The target was bacterial holo-[acyl-carrier-protein] synthase.

Target sequence: MILGMGSDLIDIRRIEKSIERHGDRFTARCFTQIEQQRSDARRNRAASYAKRFAAKEACAKALGTGIARGVFWREMGVVNLDGGKPTMELTGRAAEHLAGLTPDGMTARIHLTITDDYPLAQAFVIIEAV

Starting binder sequence: DKEKERIKKEAFAKIKELKKKYSNVSDELFQEMLDQVEFMADFYSPERLYRTASSWIAHKGADVKANQ

This is the structural model for those sequences.
Amino acid sequence: MILGMGSDLIDIRRIEKSIERHGDRFTARCFTQIEQQRSDARRNRAASYAKRFAAKEACAKALGTGIARGVFWREMGVVNLDGGKPTMELTGRAAEHLAGLTPDGMTARIHLTITDDYPLAQAFVIIEAV
Amino acid sequence: DKEKERIKKEAFAKIKELKKKYSNVSDELFQEMLDQVEFMADFYSPERLYRTASSWIAHKGADVKANQ
Repeated sequence: MILGMGSDLIDIRRIEKSIERHGDRFTARCFTQIEQQRSDARRNRAASYAKRFAAKEACAKALGTGIARGVFWREMGVVNLDGGKPTMELTGRAAEHLAGLTPDGMTARIHLTITDDYPLAQAFVIIEAV
Repeated sequence: DKEKERIKKEAFAKIKELKKKYSNVSDELFQEMLDQVEFMADFYSPERLYRTASSWIAHKGADVKANQ
């Protein structure tokens, strides 16, 4: 059963400007350590952050909260499964909202896809209960 | 541009005043919120910034009260 879905489209150049303006304060506050390690290793660092920013926005839409109701940016982290497939790991208030959406006796699964084609980055999130 | 900057400054001032209503929220948590608002200003309108900040601090404030 689908619990929610969301998408987001972002201009990578806005992420570039934010990184230039705020430096590591932006990336450290808004992205998990795993996301920073992954993105800082990429040749196109800003595109990697932009895809993850879009993933968080898409996830918040799928939760039905938006980036609001106590949900901080770092509580929605992009991680990779075995074989490199991306998904989301939720903590804190984001995880609580997900638990509240999930019917008793079921397990939530998050499906994430991310892509970029300069200057755009895009993410789609589907949350299902199984 | 000058009008947009004035509106943004006013929104930040209102957001900083939220600490008075939610004095039970730690300085550290409030600063974490302010940092995120600063960065979101590159992406969101001033009106959205205030609504988001208000929603964040209200939910965090409720958590602190519930645990007392």

All structures and outcomes were computed predictions, and none was confirmed by experiment.

## Variant 1: L29M, F39H

L29M with F39H likely made the binder much looser than its parent, the starting design. In the parent, binder Leu29 lay against target Phe72, and binder Phe39 against target His22, Arg25, Phe26, Arg29 and Cys30. The variant could not be placed reliably, leaving its contacts unknown.

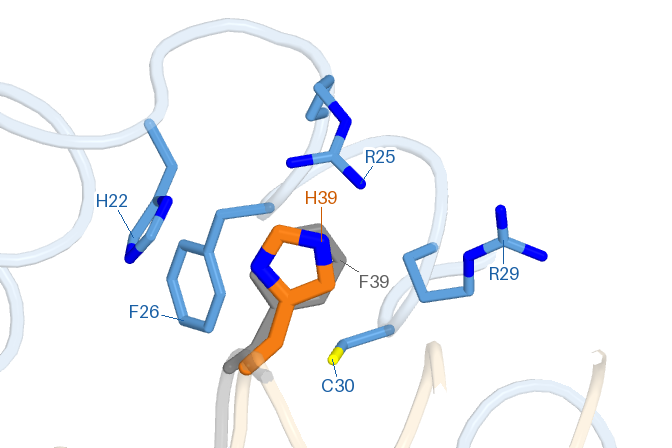
F39H is shown with the old side chain in gray, the new one in orange, and target His22, Arg25, Phe26, Arg29 and Cys30 in blue. Dashes in these pictures mark polar contacts in a single prediction; only those that persist from model to model count as bonds in the text.

## Variant 2: F39Y, H59K

Relative to the parent, F39Y with H59K was predicted to disfavor complex formation. Binder Tyr39 lost contact with target Cys30. Binder His59 had rested on target Arg69, whereas Lys59 lay against target Arg93, where the two positive charges may have repelled.

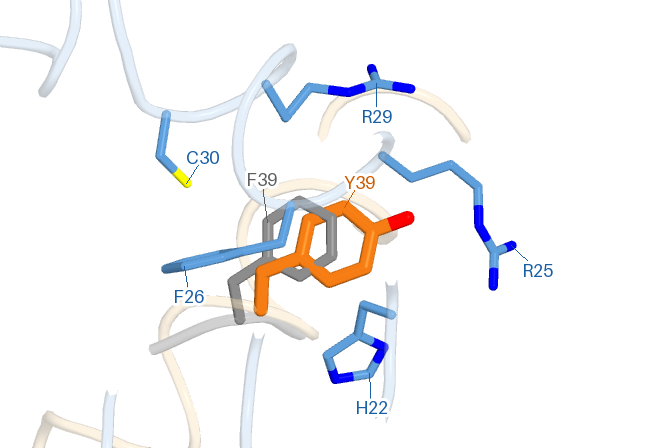
F39Y is shown with target His22, Arg25, Phe26, Arg29 and Cys30.

## Variant 3: F39Y, D63E

Benchmarked against the parent, the F39Y and D63E variant ranked lower for predicted binding. Binder Tyr39 kept the phenylalanine's contacts, while Glu63 retained the salt bridge to target Arg93 but approached the like-charged target Glu96. A second loss involving F39Y suggested that the added hydroxyl was unfavorable, although it was never tested alone.

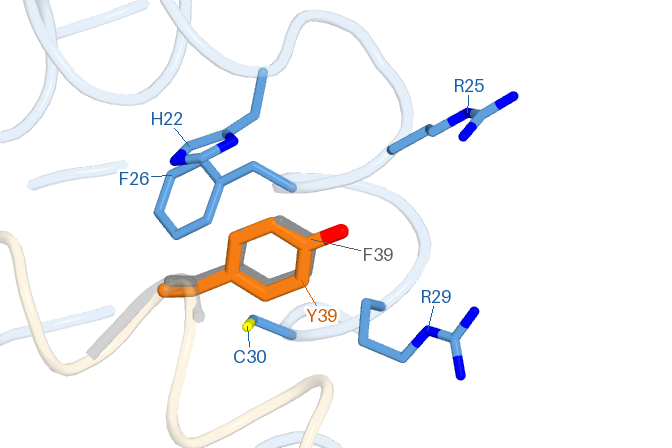
Target His22, Arg25, Phe26, Arg29 and Cys30 are drawn around F39Y.

## Variant 4: F43G, V64L

F43G with V64L yielded a binder expected to grip the target less firmly than the parent. Binder Phe43 had nestled among target Ile10, Arg14, Ile15, Ser18, Phe26 and Phe53, whereas glycine made no lasting contact. Binder position 64 engaged the target in neither form, so emptying this largely hydrophobic pocket was the likelier cause.

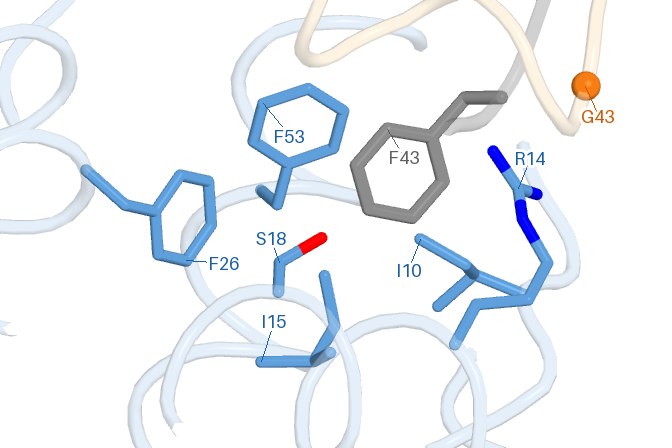
F43G is shown with target Ile10, Arg14, Ile15, Ser18, Phe26 and Phe53.

## Variant 5: F39V, F43Y

F39V with F43Y likely produced a far looser binder than the parent. Both binder phenylalanines, a turn apart on helix 2, had touched target Phe26. Shrinking one and adding a hydroxyl to the other may have spoiled this aromatic cluster, but no dependable structure emerged to show it.

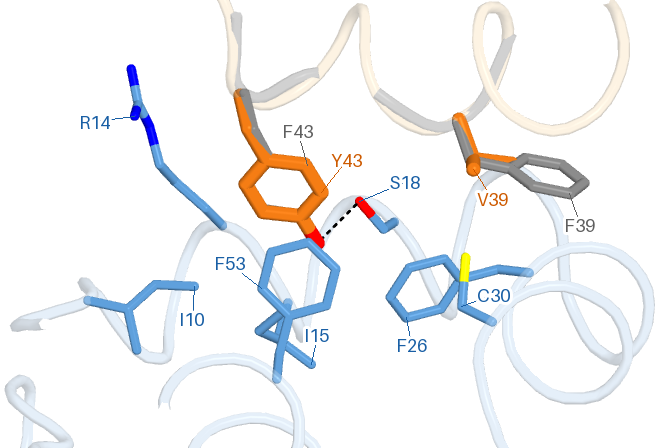
F39V and F43Y are shown with target Ile10, Ile15, Phe26, Cys30 and Phe53.

## Variant 6: M40N, Y44N

Relative to the parent, M40N with Y44N seemed to strongly disfavor the modelled complex. Binder Met40 had leaned on target Trp73, and Tyr44, in the following binder loop, had hydrogen-bonded to target Glu57. Short, polar asparagines perhaps filled neither role, though the variant's placement was too uncertain to tell.

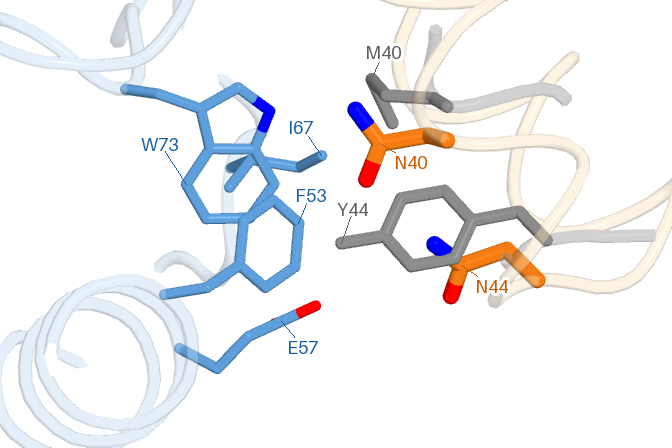
M40N and Y44N are shown with target Phe53, Glu57, Ile67 and Trp73.

## Variant 7: F39D, F43A

The F39D and F43A variant ranked far below the parent for predicted binding. No reliable binding arrangement was found. Replacing the two rings with a carboxylate and a methyl group presumably removed much of the hydrophobic contact around target Phe26.

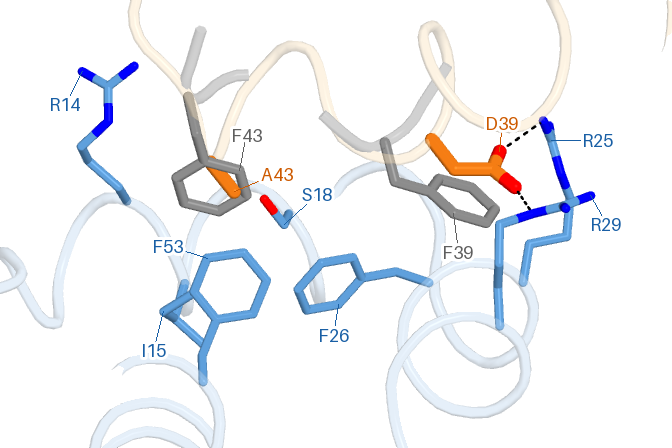
F39D and F43A are shown with target Ile15, Arg25, Phe26, Arg29 and Phe53.

## Variant 8: W56F, H59N

W56F with H59N yielded a binder predicted to grip the target much more firmly than the parent. On binder helix 3, Trp56 had spread over the target loop from Ile67 to Phe72 and hydrogen-bonded to its Val71 backbone. Phe56 lay against target Ala68, Gly70 and Phe72 and formed a main-chain hydrogen bond with Ala68.

Binder Asn59 kept the histidine's contact with target Arg69 and added hydrogen bonds to that residue and the Ala68 backbone. The smaller side chains may have let the helix seat better against the loop, although their contributions could not be separated. Both mutations were carried forward in the new parent.

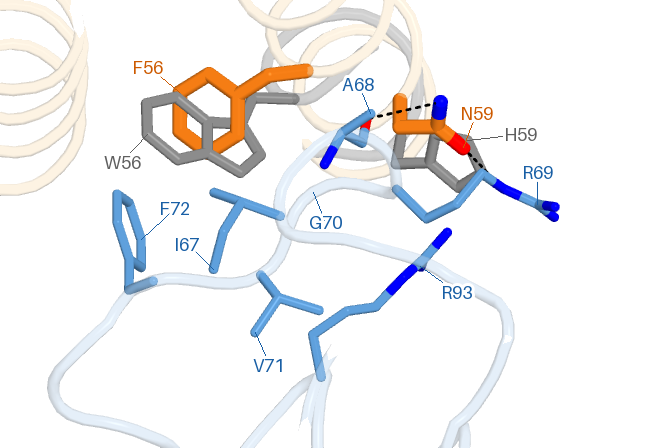
W56F and H59N are shown with target Ile67 through Phe72 and Arg93.

## Variant 9: F39L, M40Y

F39L with M40Y likely left the binder much looser than the new parent. Binder Leu39 kept most of the ring's partners but missed target Trp73, which Phe39 now reached. Binder Tyr40 touched that tryptophan as methionine had. These modest local changes did not explain so large a loss.

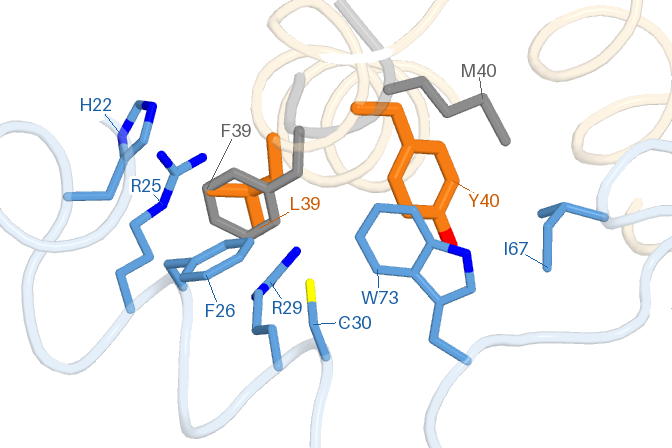
F39L and M40Y are shown with target His22, Phe26, Cys30, Ile67 and Trp73.

## Variant 10: E28K, M40Y

Relative to the parent, E28K with M40Y was predicted to strongly disfavor complex formation. Reversing the charge of binder Glu28 removed its salt bridge to target Arg29, while binder Tyr40 contacted target Phe72 as well as Trp73. Lysine probably suited this arginine-rich surface poorly, but the bulkier tyrosine, common to two large losses, was also suspect.

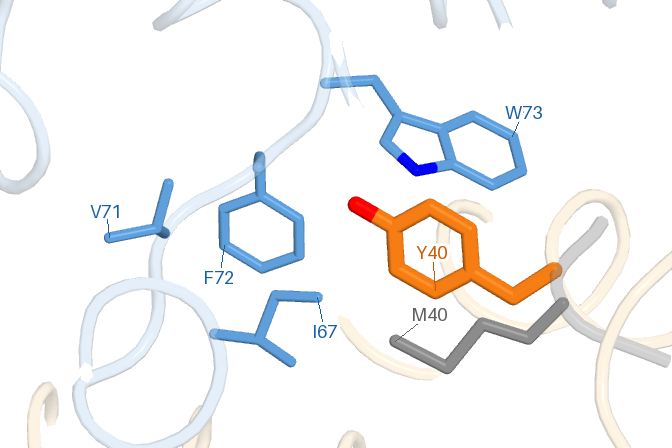
M40Y is shown with target Ile67, Val71, Phe72 and Trp73.

## Variant 11: L29M, D42A

Set against the parent, the L29M and D42A variant ranked lower for computed binding. Binder Asp42 had hydrogen-bonded to target Arg14, Ser18 and His22 and paired with Arg21, whereas alanine only grazed Arg14 and Ser18. Losing this polar network was a plausible cause, though binder Met29 also gave up the leucine's contact with target Phe72.

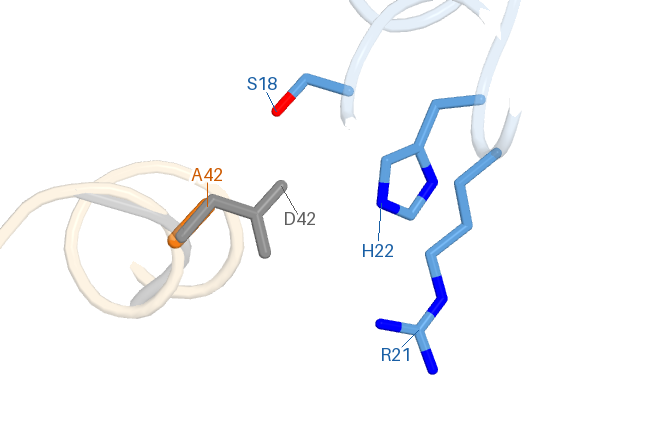
D42A is shown with target Ser18, Arg21 and His22.

## Variant 12: F43Y, K60R

F43Y with K60R gave a binder expected to hold the target far less firmly than the parent. Binder Tyr43 retained only target Ile10 and Arg14 as partners, suggesting that the pocket accommodated a hydroxyl poorly. Binder Arg60 kept the lysine's contacts with target Gly70 and Phe72 and gained a salt bridge to Glu75, but came close to the positive target Arg93.

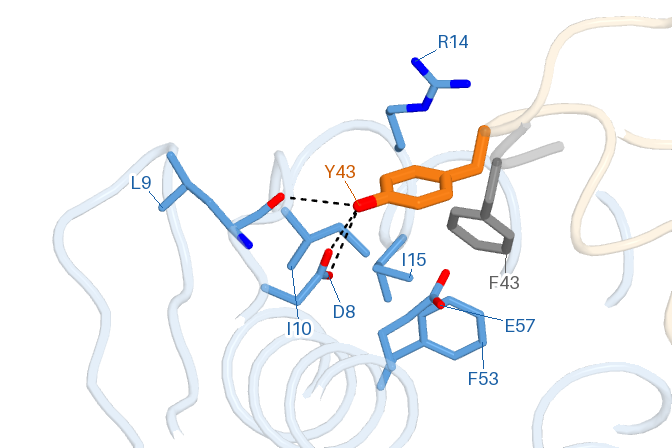
F43Y is shown with target Asp8, Ile10, Arg14, Ile15, Phe53 and Glu57.

## Variant 13: E28Q, E38Y

E28Q with E38Y likely made the binder far looser than the parent. Binder Glu28 and Glu38 had formed salt bridges with target Arg29 and Arg25, respectively. Gln28 found no stable partner, and Tyr38 kept only the contact with target His22, which suggested that negative charge on helix 2 mattered.

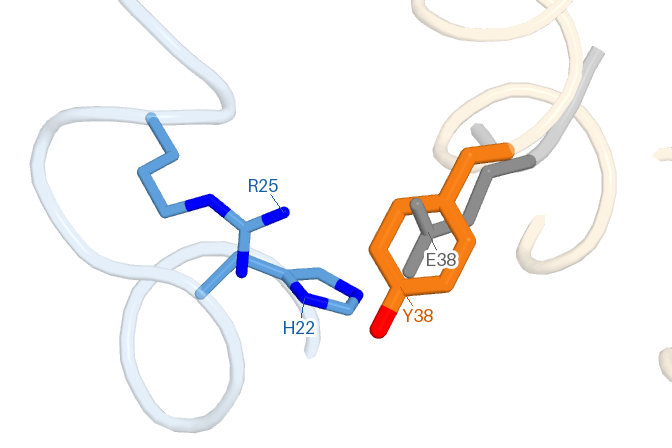
E38Y is shown with target His22 and Arg25.

## Variant 14: F39W, R48H

Compared with the parent, F39W with R48H seemed to weigh heavily against the modelled complex. The larger binder Trp39 reached target Phe53 but lost Arg25. Binder His48, shorter and mostly neutral, lacked the arginine's salt bridge to target Glu57. Either change could have been responsible.

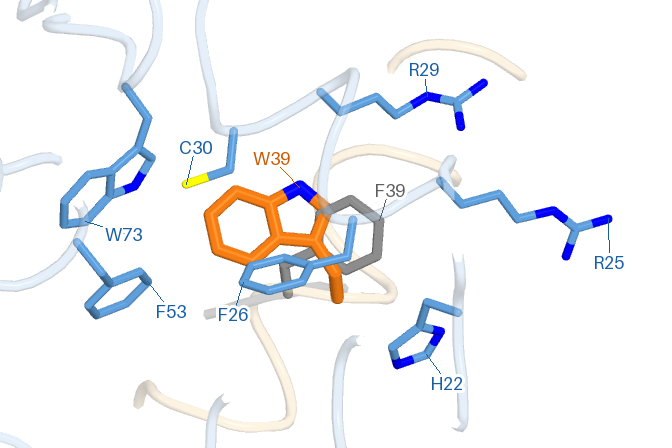
F39W is shown with target His22, Arg25, Phe26, Phe53 and Trp73.

## Variant 15: E28Q, E38W

Benchmarked against the parent, the E28Q and E38W variant ranked much lower for predicted binding. The glutamates' salt bridges to target Arg29 and Arg25 again disappeared, and binder Trp38 merely brushed target His22. Aromatic bulk apparently could not replace charge, although the shared E28Q might have accounted for both this result and variant 13.

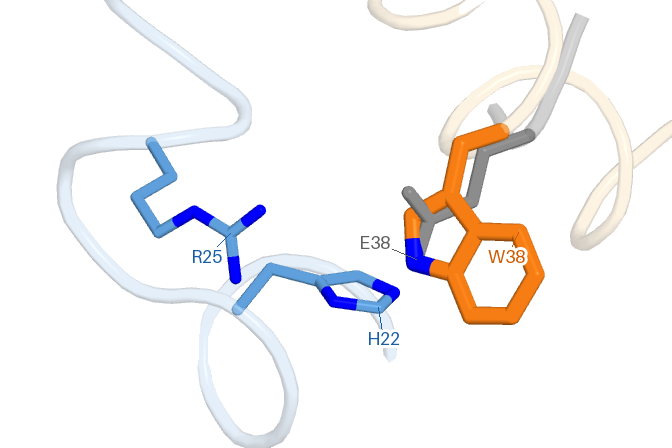
E38W is shown with target His22 and Arg25.

## Variant 16: I57V, D63E

I57V with D63E yielded a binder predicted to grip the target more firmly than the parent. Binder position 57 made no persistent target contact before or after. Binder Glu63 kept the salt bridge to target Arg93 and also lay against that residue, perhaps thanks to its extra methylene. D63E had also appeared in the unfavorable variant 3, so it could not be credited alone. Both mutations were carried forward.

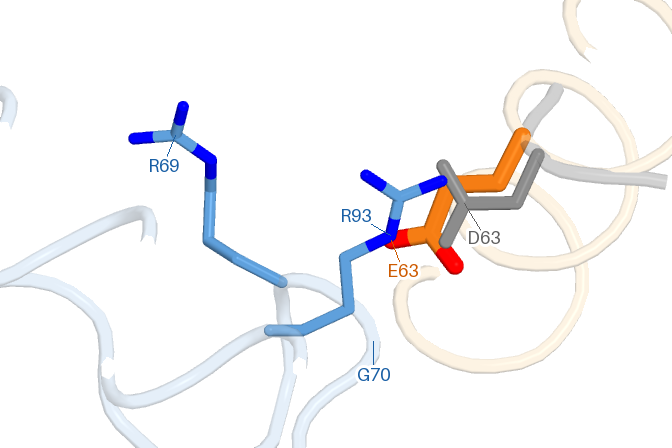
D63E is shown with target Arg69, Gly70 and Arg93.

## Variant 17: K8W, N59W

K8W with N59W likely made the binder neither tighter nor looser than the parent, which was retained. On binder helix 1, Lys8 had sat near the like-charged target Arg21, while Trp8 made no lasting contact. Binder Trp59 still touched target Arg69 but lost the hydrogen bond to the Ala68 backbone. Reduced repulsion may have offset that loss.

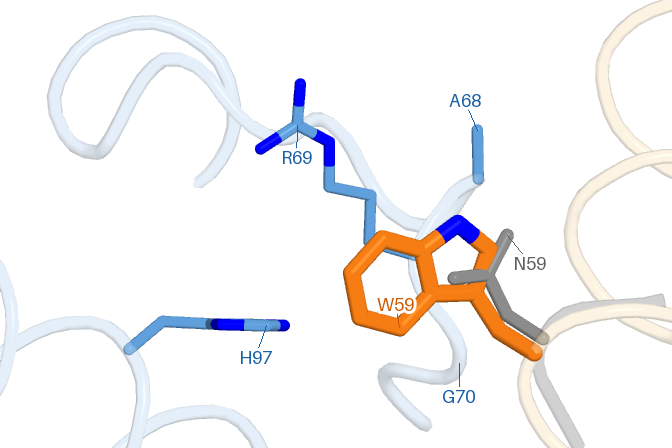
N59W is shown with target Ala68, Arg69, Gly70 and His97.

## Final design and target preferences

The best design was variant 16, which carried W56F, I57V, H59N and D63E. Its interface was modelled with confidence, and its predicted binding far exceeded that of the starting design.

Final binder sequence: DKEKERIKKEAFAKIKELKKKYSNVSDELFQEMLDQVEFMADFYSPERLYRTASSFVANKGAEVKANQ

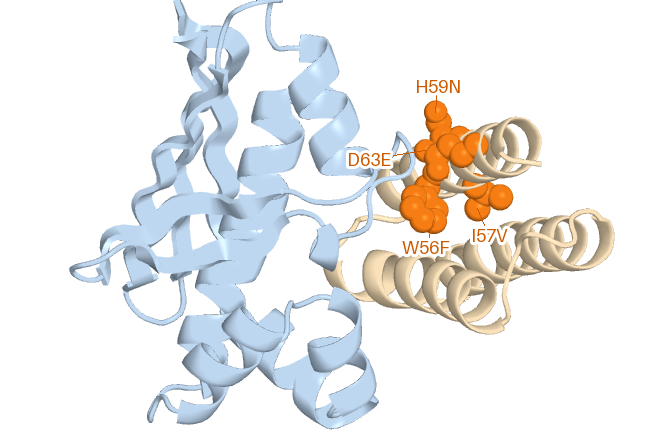
The final complex is shown with the target in pale blue, the binder in pale orange and the mutated side chains as orange spheres.

Because mutations came in pairs, preferences at single positions remained inferences. The predictions favored a hydrophobic center on binder helix 2, with Phe39 and Phe43 around target Phe26 and Met40 against target Trp73. Around it, they favored acidic binder residues facing target arginines: Glu28 with Arg29, Glu38 with Arg25, Asp42 with Arg21 and Glu63 with Arg93. Binder Tyr44 and Arg48 supplied a hydrogen bond and a positive charge for target Glu57. Along the target loop, binder Phe56 with Asn59 was preferred to tryptophan with histidine, though position 59 appeared to tolerate a large ring.

The predictions argued against resizing or adding polarity at binder positions 39 and 43, replacing Met40 with asparagine or tyrosine, and removing the helix 2 carboxylates or the partners of target Glu57.